The target is an endoplasmic reticulum-type signal peptidase from Paenibacillus.

Target sequence: MLASKGYVDIPSHGVSMFPLIRTGNICRFEPFSAERLQAGDILLYLSDKGVLVGHRYCRQTRENGRTLFICKGDSQDYDDPPLTSEQLLGRLVSIRKGRVELRADGLLLAGWGKIIIRLPLLSTGIHWYLRAARKLRGMKAVT

Starting nanobody, numbered sequentially along the chain: EVQLVESGGGLVQAGGSLRLSCVASGITIENRAMAWYRQPPGNERDWVATILAGFVRAADSVKGRFTVSRDNAKNTLYLQMNSLEPEDTATYYCWDFNNRIWGQGTLVTVSS

The two are predicted to dock like this:
């Protein structure tokens, strides 16, 4: 039985998917068919340390005849450790931002997904923006 | 206010069994991503098992020995631990992924 068992809503935490997914956004994930995955989809996966992670699917690779899946946070300039199919739990279908709900297949989210995976320097820029913003907030707290 | 309260820990001999409970209040655990973690003495917390959306994942070190379940009517998450080993000695914690909160923990000591 490979059929889905339902859906799960996960509140987002941290900044790894900034700017599109922010802390407090409610992300809905549903089962998916691996043959229908597209670069730019957002996957929910369980890390080797048991952490639930919602990151962007970039590509797959093969190692010793096995398919591995590569994901990355939008604000990160490095790939996550490779994932097996058993670690993949769901694919993002919507983001609720307060009263507004954005669908993953909508123009905004799907368009961003294609842009962010094709332009790796954009993730680097987001990373350094967040570091600078953190420093400015720290300086203001002192003054 | 969301609270998780673990119970059921204690001293047990190697090869024995224990069942831990985590009673939740302020949330409904049905269809929720929840997990068990443990912290061995002097070490960091390690993942034990996660339950969500009709399935369970467990760490390789406990697979086949530990079983996670929930009773939605009692709003309680369970960890059934069988074939306990001294290496299973730890404080066990319940975790709610949505609110990112821990319970207070329950100590399990496995003697040889």
């Amino acid at each position: 039985m490979l059929a889905s068992k339902g859906y799960v809503d996960i509140p987002s935490h941290g900044v790894s998917m900034f700017p599109l997914i922010r802390t407090g956004n409610i992300c809905r994930f549903e089962p998916f068919s691996a043959e229908r995955l597209q670069a730019g989809d957002i996957l929910l996966y369980l890390s080797d340390k048991g952490v639930l992670v919602g990151h962007r699917y970039c590509r797959q690779t093969r190692e010793n005849g096995r398919t591995l899946f590569i994901c990355k946070g939008d604000s990160q300039d490095y790939d996550d450790p490779p994932l097996t199919s058993e670690q993949l739990l769901g694919r993002l279908v919507s983001i609720r931002k307060g009263r507004v709900e954005l669908r993953a297949d909508g123009l905004l989210l799907a368009g961003w997904g294609k842009i962010i995976i094709r332009l790796p320097l954009l993730s680097t820029g987001i990373h350094w923006y967040l570091r600078a913003a953190r420093k400015l907030r720290g300086m203001k707290a002192v003054t | 206010e969301v609270q998780l309260v673990e119970s059921g820990g204690g001293l047990v001999q190697a090869g024995g069994s224990l069942r831990l409970s985590c009673v939740a209040s302020g949330i409904t655990i049905e269809n929720r991503a929840m997990a068990w973690y443990r912290q061995p003495p002097g070490n960091e917390r390690d993942w034990v098992a996660t339950i969500l959306a009709g399935f369970v994942r467990a760490a390789d070190s406990v697979k086949g020995r530990f079983t996670v379940s929930r009773d939605n009517a009692k709003n309680t998450l369970y960890l059934q631990m069988n074939s306990l080993e001294p290496e299973d000695t730890a404080t066990y914690y319940c975790w709610d992924f949505n609110n990112r909160i821990w319970g207070q923990g329950t100590l399990v000591t496995v003697s040889s």

Every structure and binding outcome here comes from computation, and none has been measured.

Problem. Consider F55N, in the nanobody's CDR2. Is it predicted to raise, lower or preserve binding?

Solution. It roughly preserves it. Phe55 rests against target Leu89, whereas Asn55 hydrogen-bonds to the backbone of target Met1. A polar contact may be compensating for a hydrophobic one. The starting design remains the incumbent, the best so far.

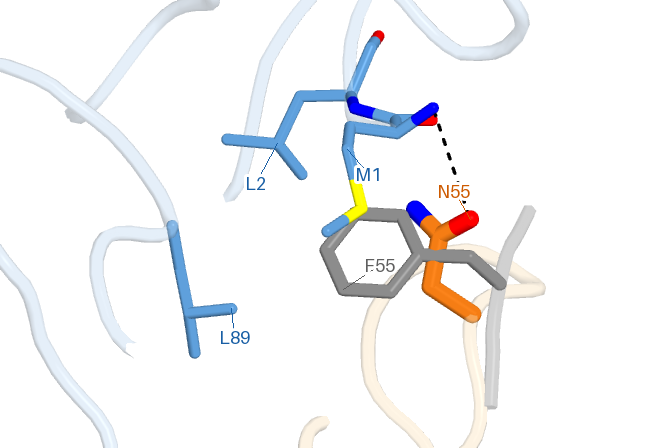
F55N near target Met1, Leu2 and Leu89, with the old side chain gray, the new one orange and target residues blue. Only one of the repeated predictions is pictured each time, with dashes for its possible hydrogen bonds; a bond that most other predictions lack is treated as absent in the text.

Problem. Predict the effect of A33Y+R100Y, in CDR1 and CDR3, on complex formation.

Solution. It is predicted to be strongly disfavoured. In the incumbent, Ala33 grazes target Ile10 and Leu52, and Arg100 lies against target His13. The double mutant has no reliable pose. Tyrosine may be too bulky at position 33, but neither mutation can be blamed individually, and both are dropped.

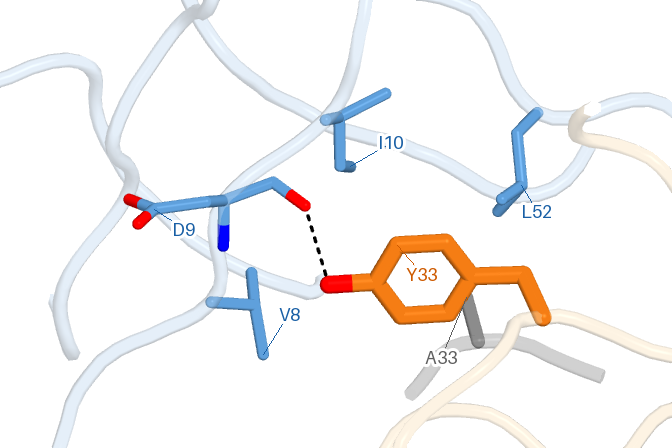
A33Y with target Val8, Asp9, Ile10 and Leu52.

Problem. Is the design with R57T, in CDR2, expected to bind more or less avidly than the incumbent?

Solution. Far less avidly. Arg57 lies along target Leu46 and hydrogen-bonds to the backbone of target Glu86. With threonine, the model finds no convincing placement for the nanobody. A short side chain probably cannot reach both partners, so Arg57 stays.

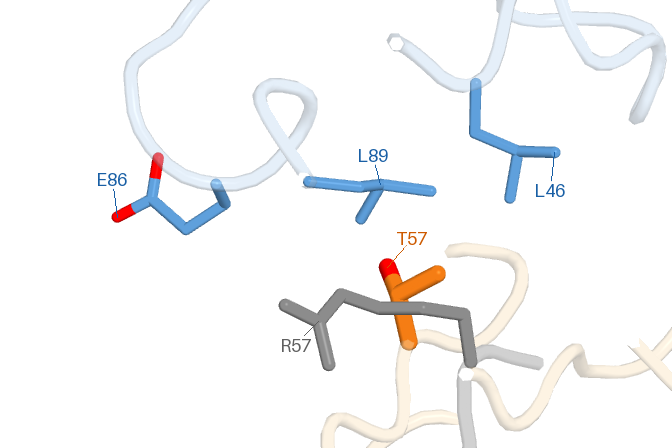
R57T with target Leu46, Glu86 and Leu89.

Problem. Consider A53F, also in CDR2. Does predicted binding rise, fall or hold?

Solution. It rises greatly. Ala53 has no consistent partner, but Phe53 packs against target Tyr7, Val8, Glu30 and Pro31, and binder Arg57 now also meets target Leu89. The large ring appears to cover surface that alanine leaves unused. This design becomes the incumbent.

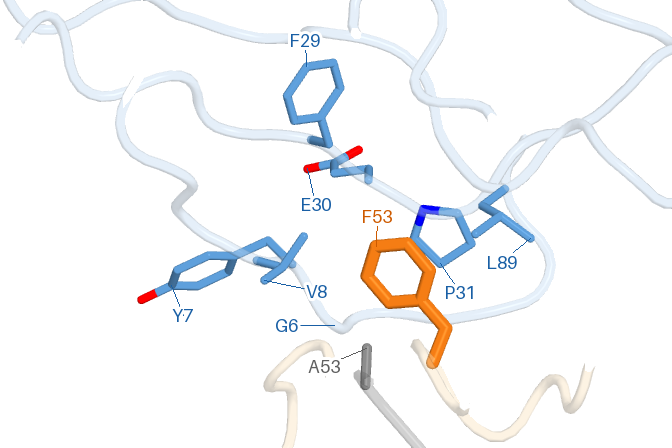
A53F with target Tyr7, Val8, Glu30, Pro31 and their neighbours.

Problem. Predict how T50I, in CDR2, affects complex formation.

Solution. It is predicted to be disfavoured. Threonine and isoleucine both touch target Leu46, so the contacts do not explain the loss. Isoleucine may be a little too large, or the hydroxyl may matter. Thr50 is kept.

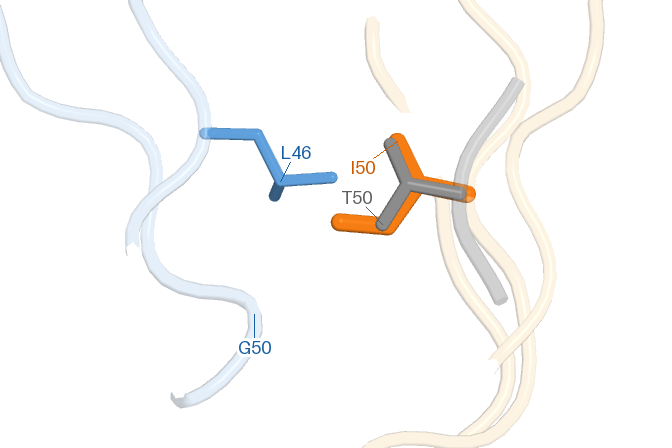
T50I with target Leu46 and Gly50.

Problem. Would you expect the design with L52I, in CDR2, to bind more or less avidly than the incumbent?

Solution. More avidly, the model predicts. Both isomers sit against target Val8 and Leu89. With the partners unchanged, we can only infer that branching nearer the backbone fits this hydrophobic patch better. Ile52 joins Phe53 in the new incumbent.

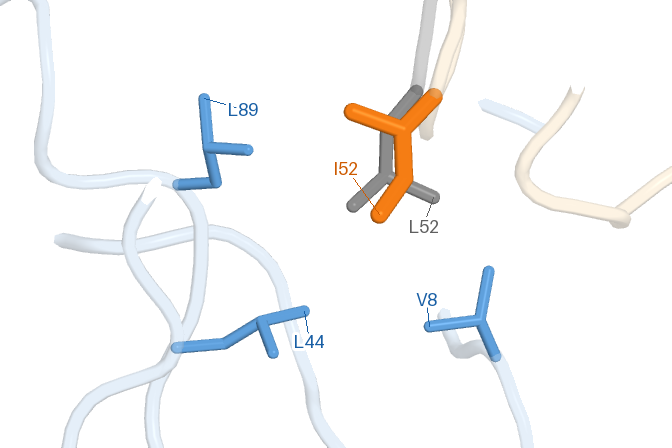
L52I with target Val8, Leu44 and Leu89.

Problem. Consider R57K. What happens to predicted binding?

Solution. It is roughly preserved. Lysine keeps the contacts with target Leu46 and Leu89 and the hydrogen bond to the Glu86 backbone. It no longer packs against Glu86, while binder Phe53 picks up target Gly90. Either long, basic side chain seems to serve, and the incumbent stands.

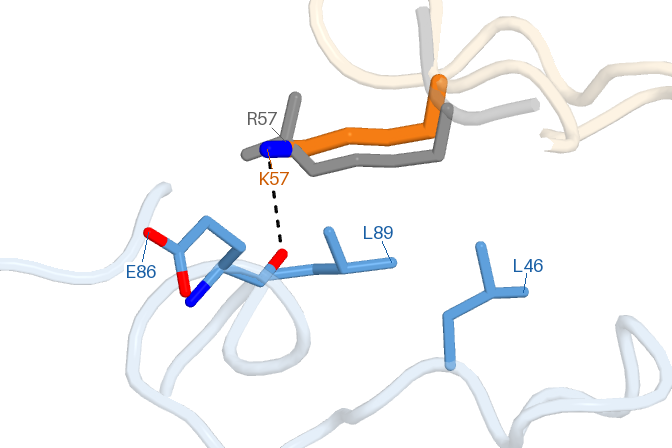
R57K with target Leu46, Glu86 and Leu89.

Problem. Predict the outcome of T50Y for complex formation.

Solution. It is predicted to be heavily disfavoured. Where Thr50 fits against target Leu46, tyrosine leaves the complex without a trustworthy pose. There is probably no room for a ring, and the mutation is discarded.

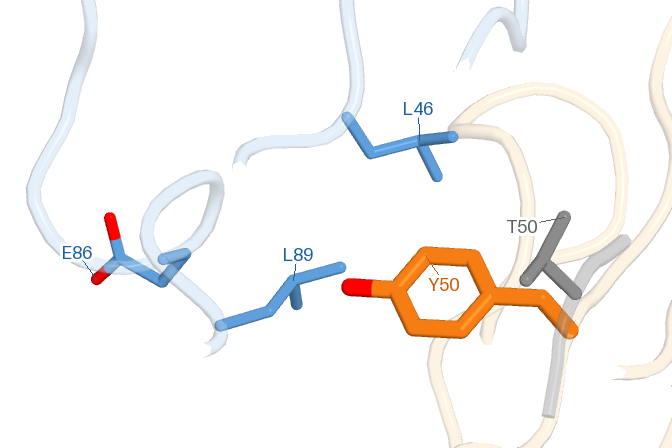
T50Y with target Leu46, Glu86 and Leu89.

Problem. Can you tell me whether G54E, in CDR2, makes the nanobody bind more or less avidly?

Solution. It is predicted to bind about as avidly. Neither glycine nor glutamate engages the target consistently, which may be why the charge is tolerated. Neighbouring Phe53 loses a contact with target Phe29 at no evident cost. The incumbent is unchanged.

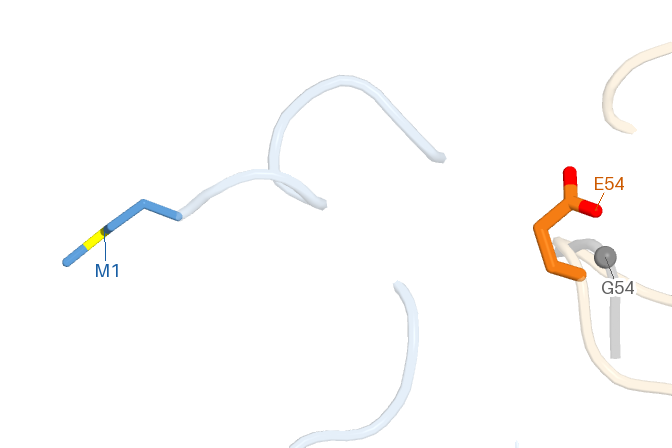
G54E with target Met1.

Problem. Consider N31S, in CDR1. Does it raise, lower or preserve predicted binding?

Solution. It preserves it, more or less. Asn31 touches target Lys5, and serine keeps that contact while adding a hydrogen bond to the Lys5 backbone. An extra bond need not help, perhaps because it only replaces one to water. We keep Asn31.

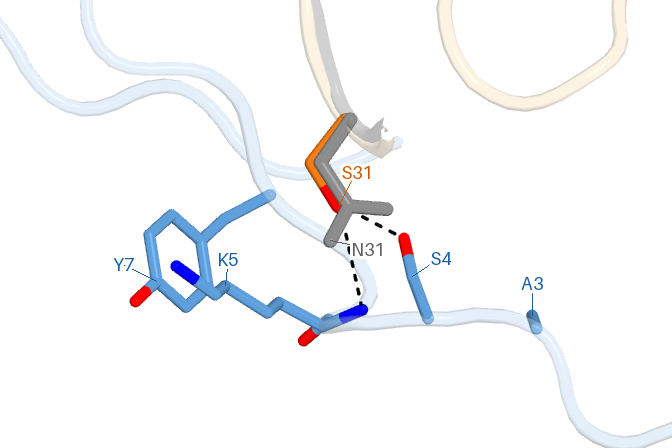
N31S with target Ala3, Ser4, Lys5 and Tyr7.

Problem. Predict what F97L, in CDR3, does to complex formation.

Solution. It is predicted to be strongly disfavoured. Leucine still meets target Leu52, as phenylalanine does, but other contacts disappear. Binder Ile52 and Arg57 both lose target Leu89, and binder Asn98 loses target Pro11. The ring may help seat the whole nanobody, and the incumbent retains it.

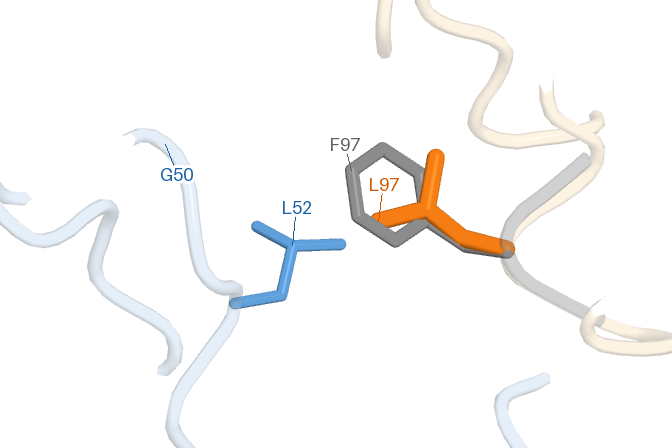
F97L with target Gly50 and Leu52.

Problem. Is the T50S design expected to bind more or less avidly than the incumbent?

Solution. Much less avidly. Without threonine's methyl group, Ser50 only brushes target Leu46, and a new contact between binder Ile52 and target Leu52 does not compensate. Serine keeps a hydroxyl, so that group alone is not enough. Since isoleucine and tyrosine also lose, the site appears to need a close match in size. Thr50 stays.

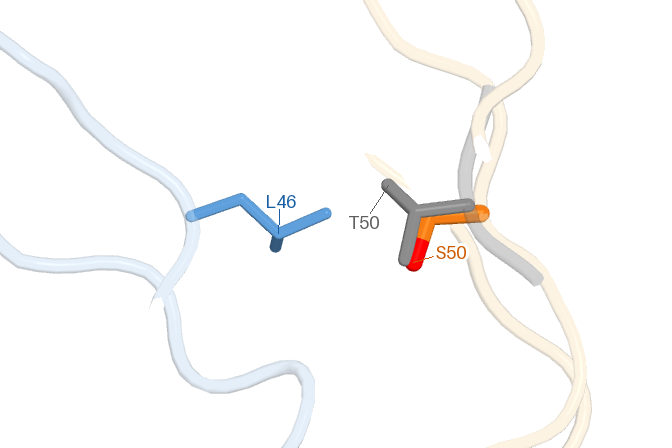
T50S with target Leu46.

Problem. Consider R57L. Does modelled binding strengthen, weaken or stay the same?

Solution. It weakens. Leucine keeps target Leu46 and Leu89 but loses Glu86, including the backbone hydrogen bond. Hydrophobic packing seems to do part of the job, which would explain why leucine costs less than threonine did, while lysine also supplies the donor. Arginine is retained.

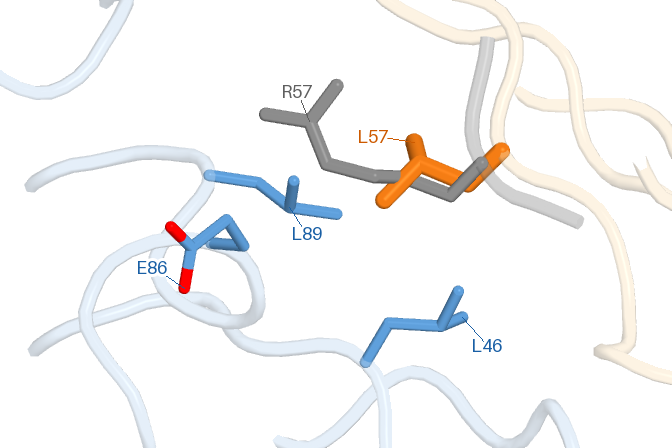
R57L with target Leu46, Glu86 and Leu89.

Problem. Predict how complex formation responds to F53D.

Solution. It is predicted to be disfavoured. In the incumbent, Phe53 spreads over target Tyr7, Val8, Phe29, Glu30, Pro31 and Leu89. Aspartate merely skims target Leu2, Ala3 and Gly6, and the pose shifts. Binder Ile52 and Arg57 leave target Leu89, with Ile52 gaining target Leu52. A small, charged group probably suits this largely nonpolar patch poorly, so Phe53 remains.

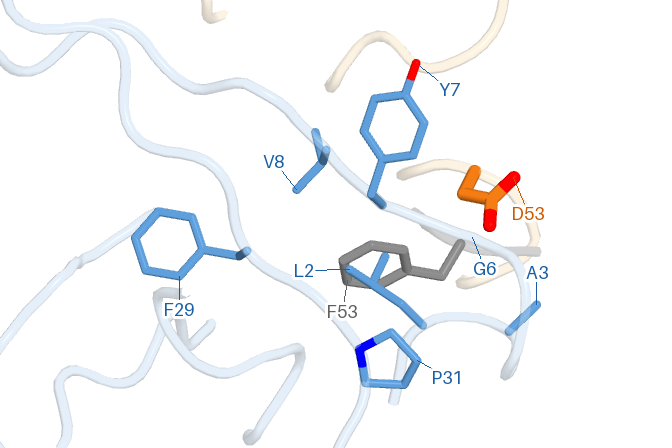
F53D with target Tyr7, Val8, Phe29, Pro31 and nearby residues.

Problem. May I ask whether E30Q+I52M, in CDR1 and CDR2, binds more or less avidly than the incumbent?

Solution. Less avidly, by prediction. Binder position 30 has no stable contact before or after. Met52 keeps target Val8 and Leu89 and adds Leu44, so a wider reach does not guarantee a better design. Methionine's flexibility or the lost charge could be responsible, and this design cannot separate them. Neither mutation is kept.

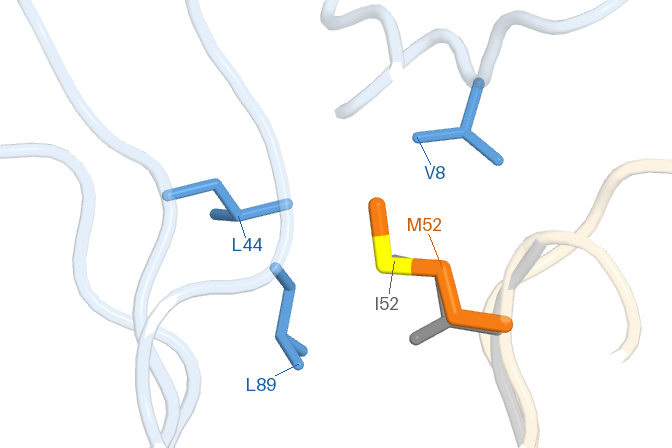
I52M with target Val8, Leu44 and Leu89.

Problem. Consider G54S+F97Y, in CDR2 and CDR3. Is binding predicted to rise, fall or hold?

Solution. It rises. Ser54, like glycine, has no regular target partner. Tyr97 keeps a ring against target Leu52 and adds a hydrogen bond to the backbone of target Gly50. In the binder's framework, Tyr37 gains a bond to the target Lys49 backbone, while binder Phe55 reaches target Pro31. The added hydroxyl at 97 is a plausible cause, but serine could also influence the loop, so credit goes to the pair. Both enter the incumbent.

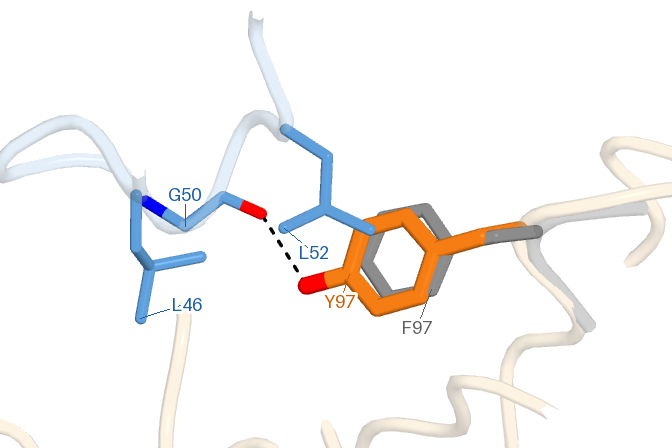
F97Y with target Leu46, Gly50 and Leu52.

The best design overall carries L52I+A53F+G54S+F97Y. It has a confidently modelled interface and is predicted to bind far better than the starting nanobody.

Final sequence: EVQLVESGGGLVQAGGSLRLSCVASGITIENRAMAWYRQPPGNERDWVATIIFSFVRAADSVKGRFTVSRDNAKNTLYLQMNSLEPEDTATYYCWDYNNRIWGQGTLVTVSS

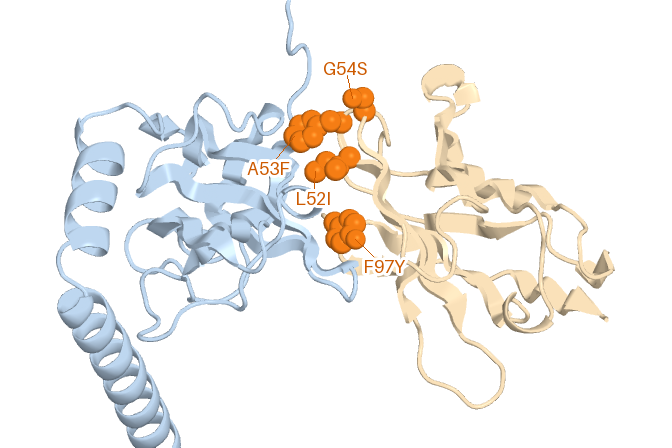
The final complex, with the target pale blue, the binder pale orange and side chains that differ from the start as orange spheres.

What, then, does this target want? The predictions favour hydrophobic packing on its strands, supported by hydrogen bonds to its backbone. In CDR2, they favour an aromatic ring at 53 over target Tyr7, Val8 and Phe29 to Pro31, and isoleucine at 52 against target Val8 and Leu89. Position 50 does best with threonine beside target Leu46. Position 57 needs a long donor, arginine or lysine, that can cross target Leu46 and Leu89 to reach the Glu86 backbone. In CDR3, the predictions favour a ring at 97 against target Leu52, with tyrosine also bonding to target Gly50.

Framework Tyr37 and Trp47 engage target Lys49 and Gly50, while binder Asn98 meets target Asp9 and Pro11 and binder Arg100 meets target His13, though none of these is tested alone. Binder positions 31, 54 and 55 tolerate the substitutions tried. The predictions argue against larger or smaller residues at 50, alanine or aspartate at 53, threonine or leucine at 57, leucine at 97, and the pairs A33Y+R100Y and E30Q+I52M.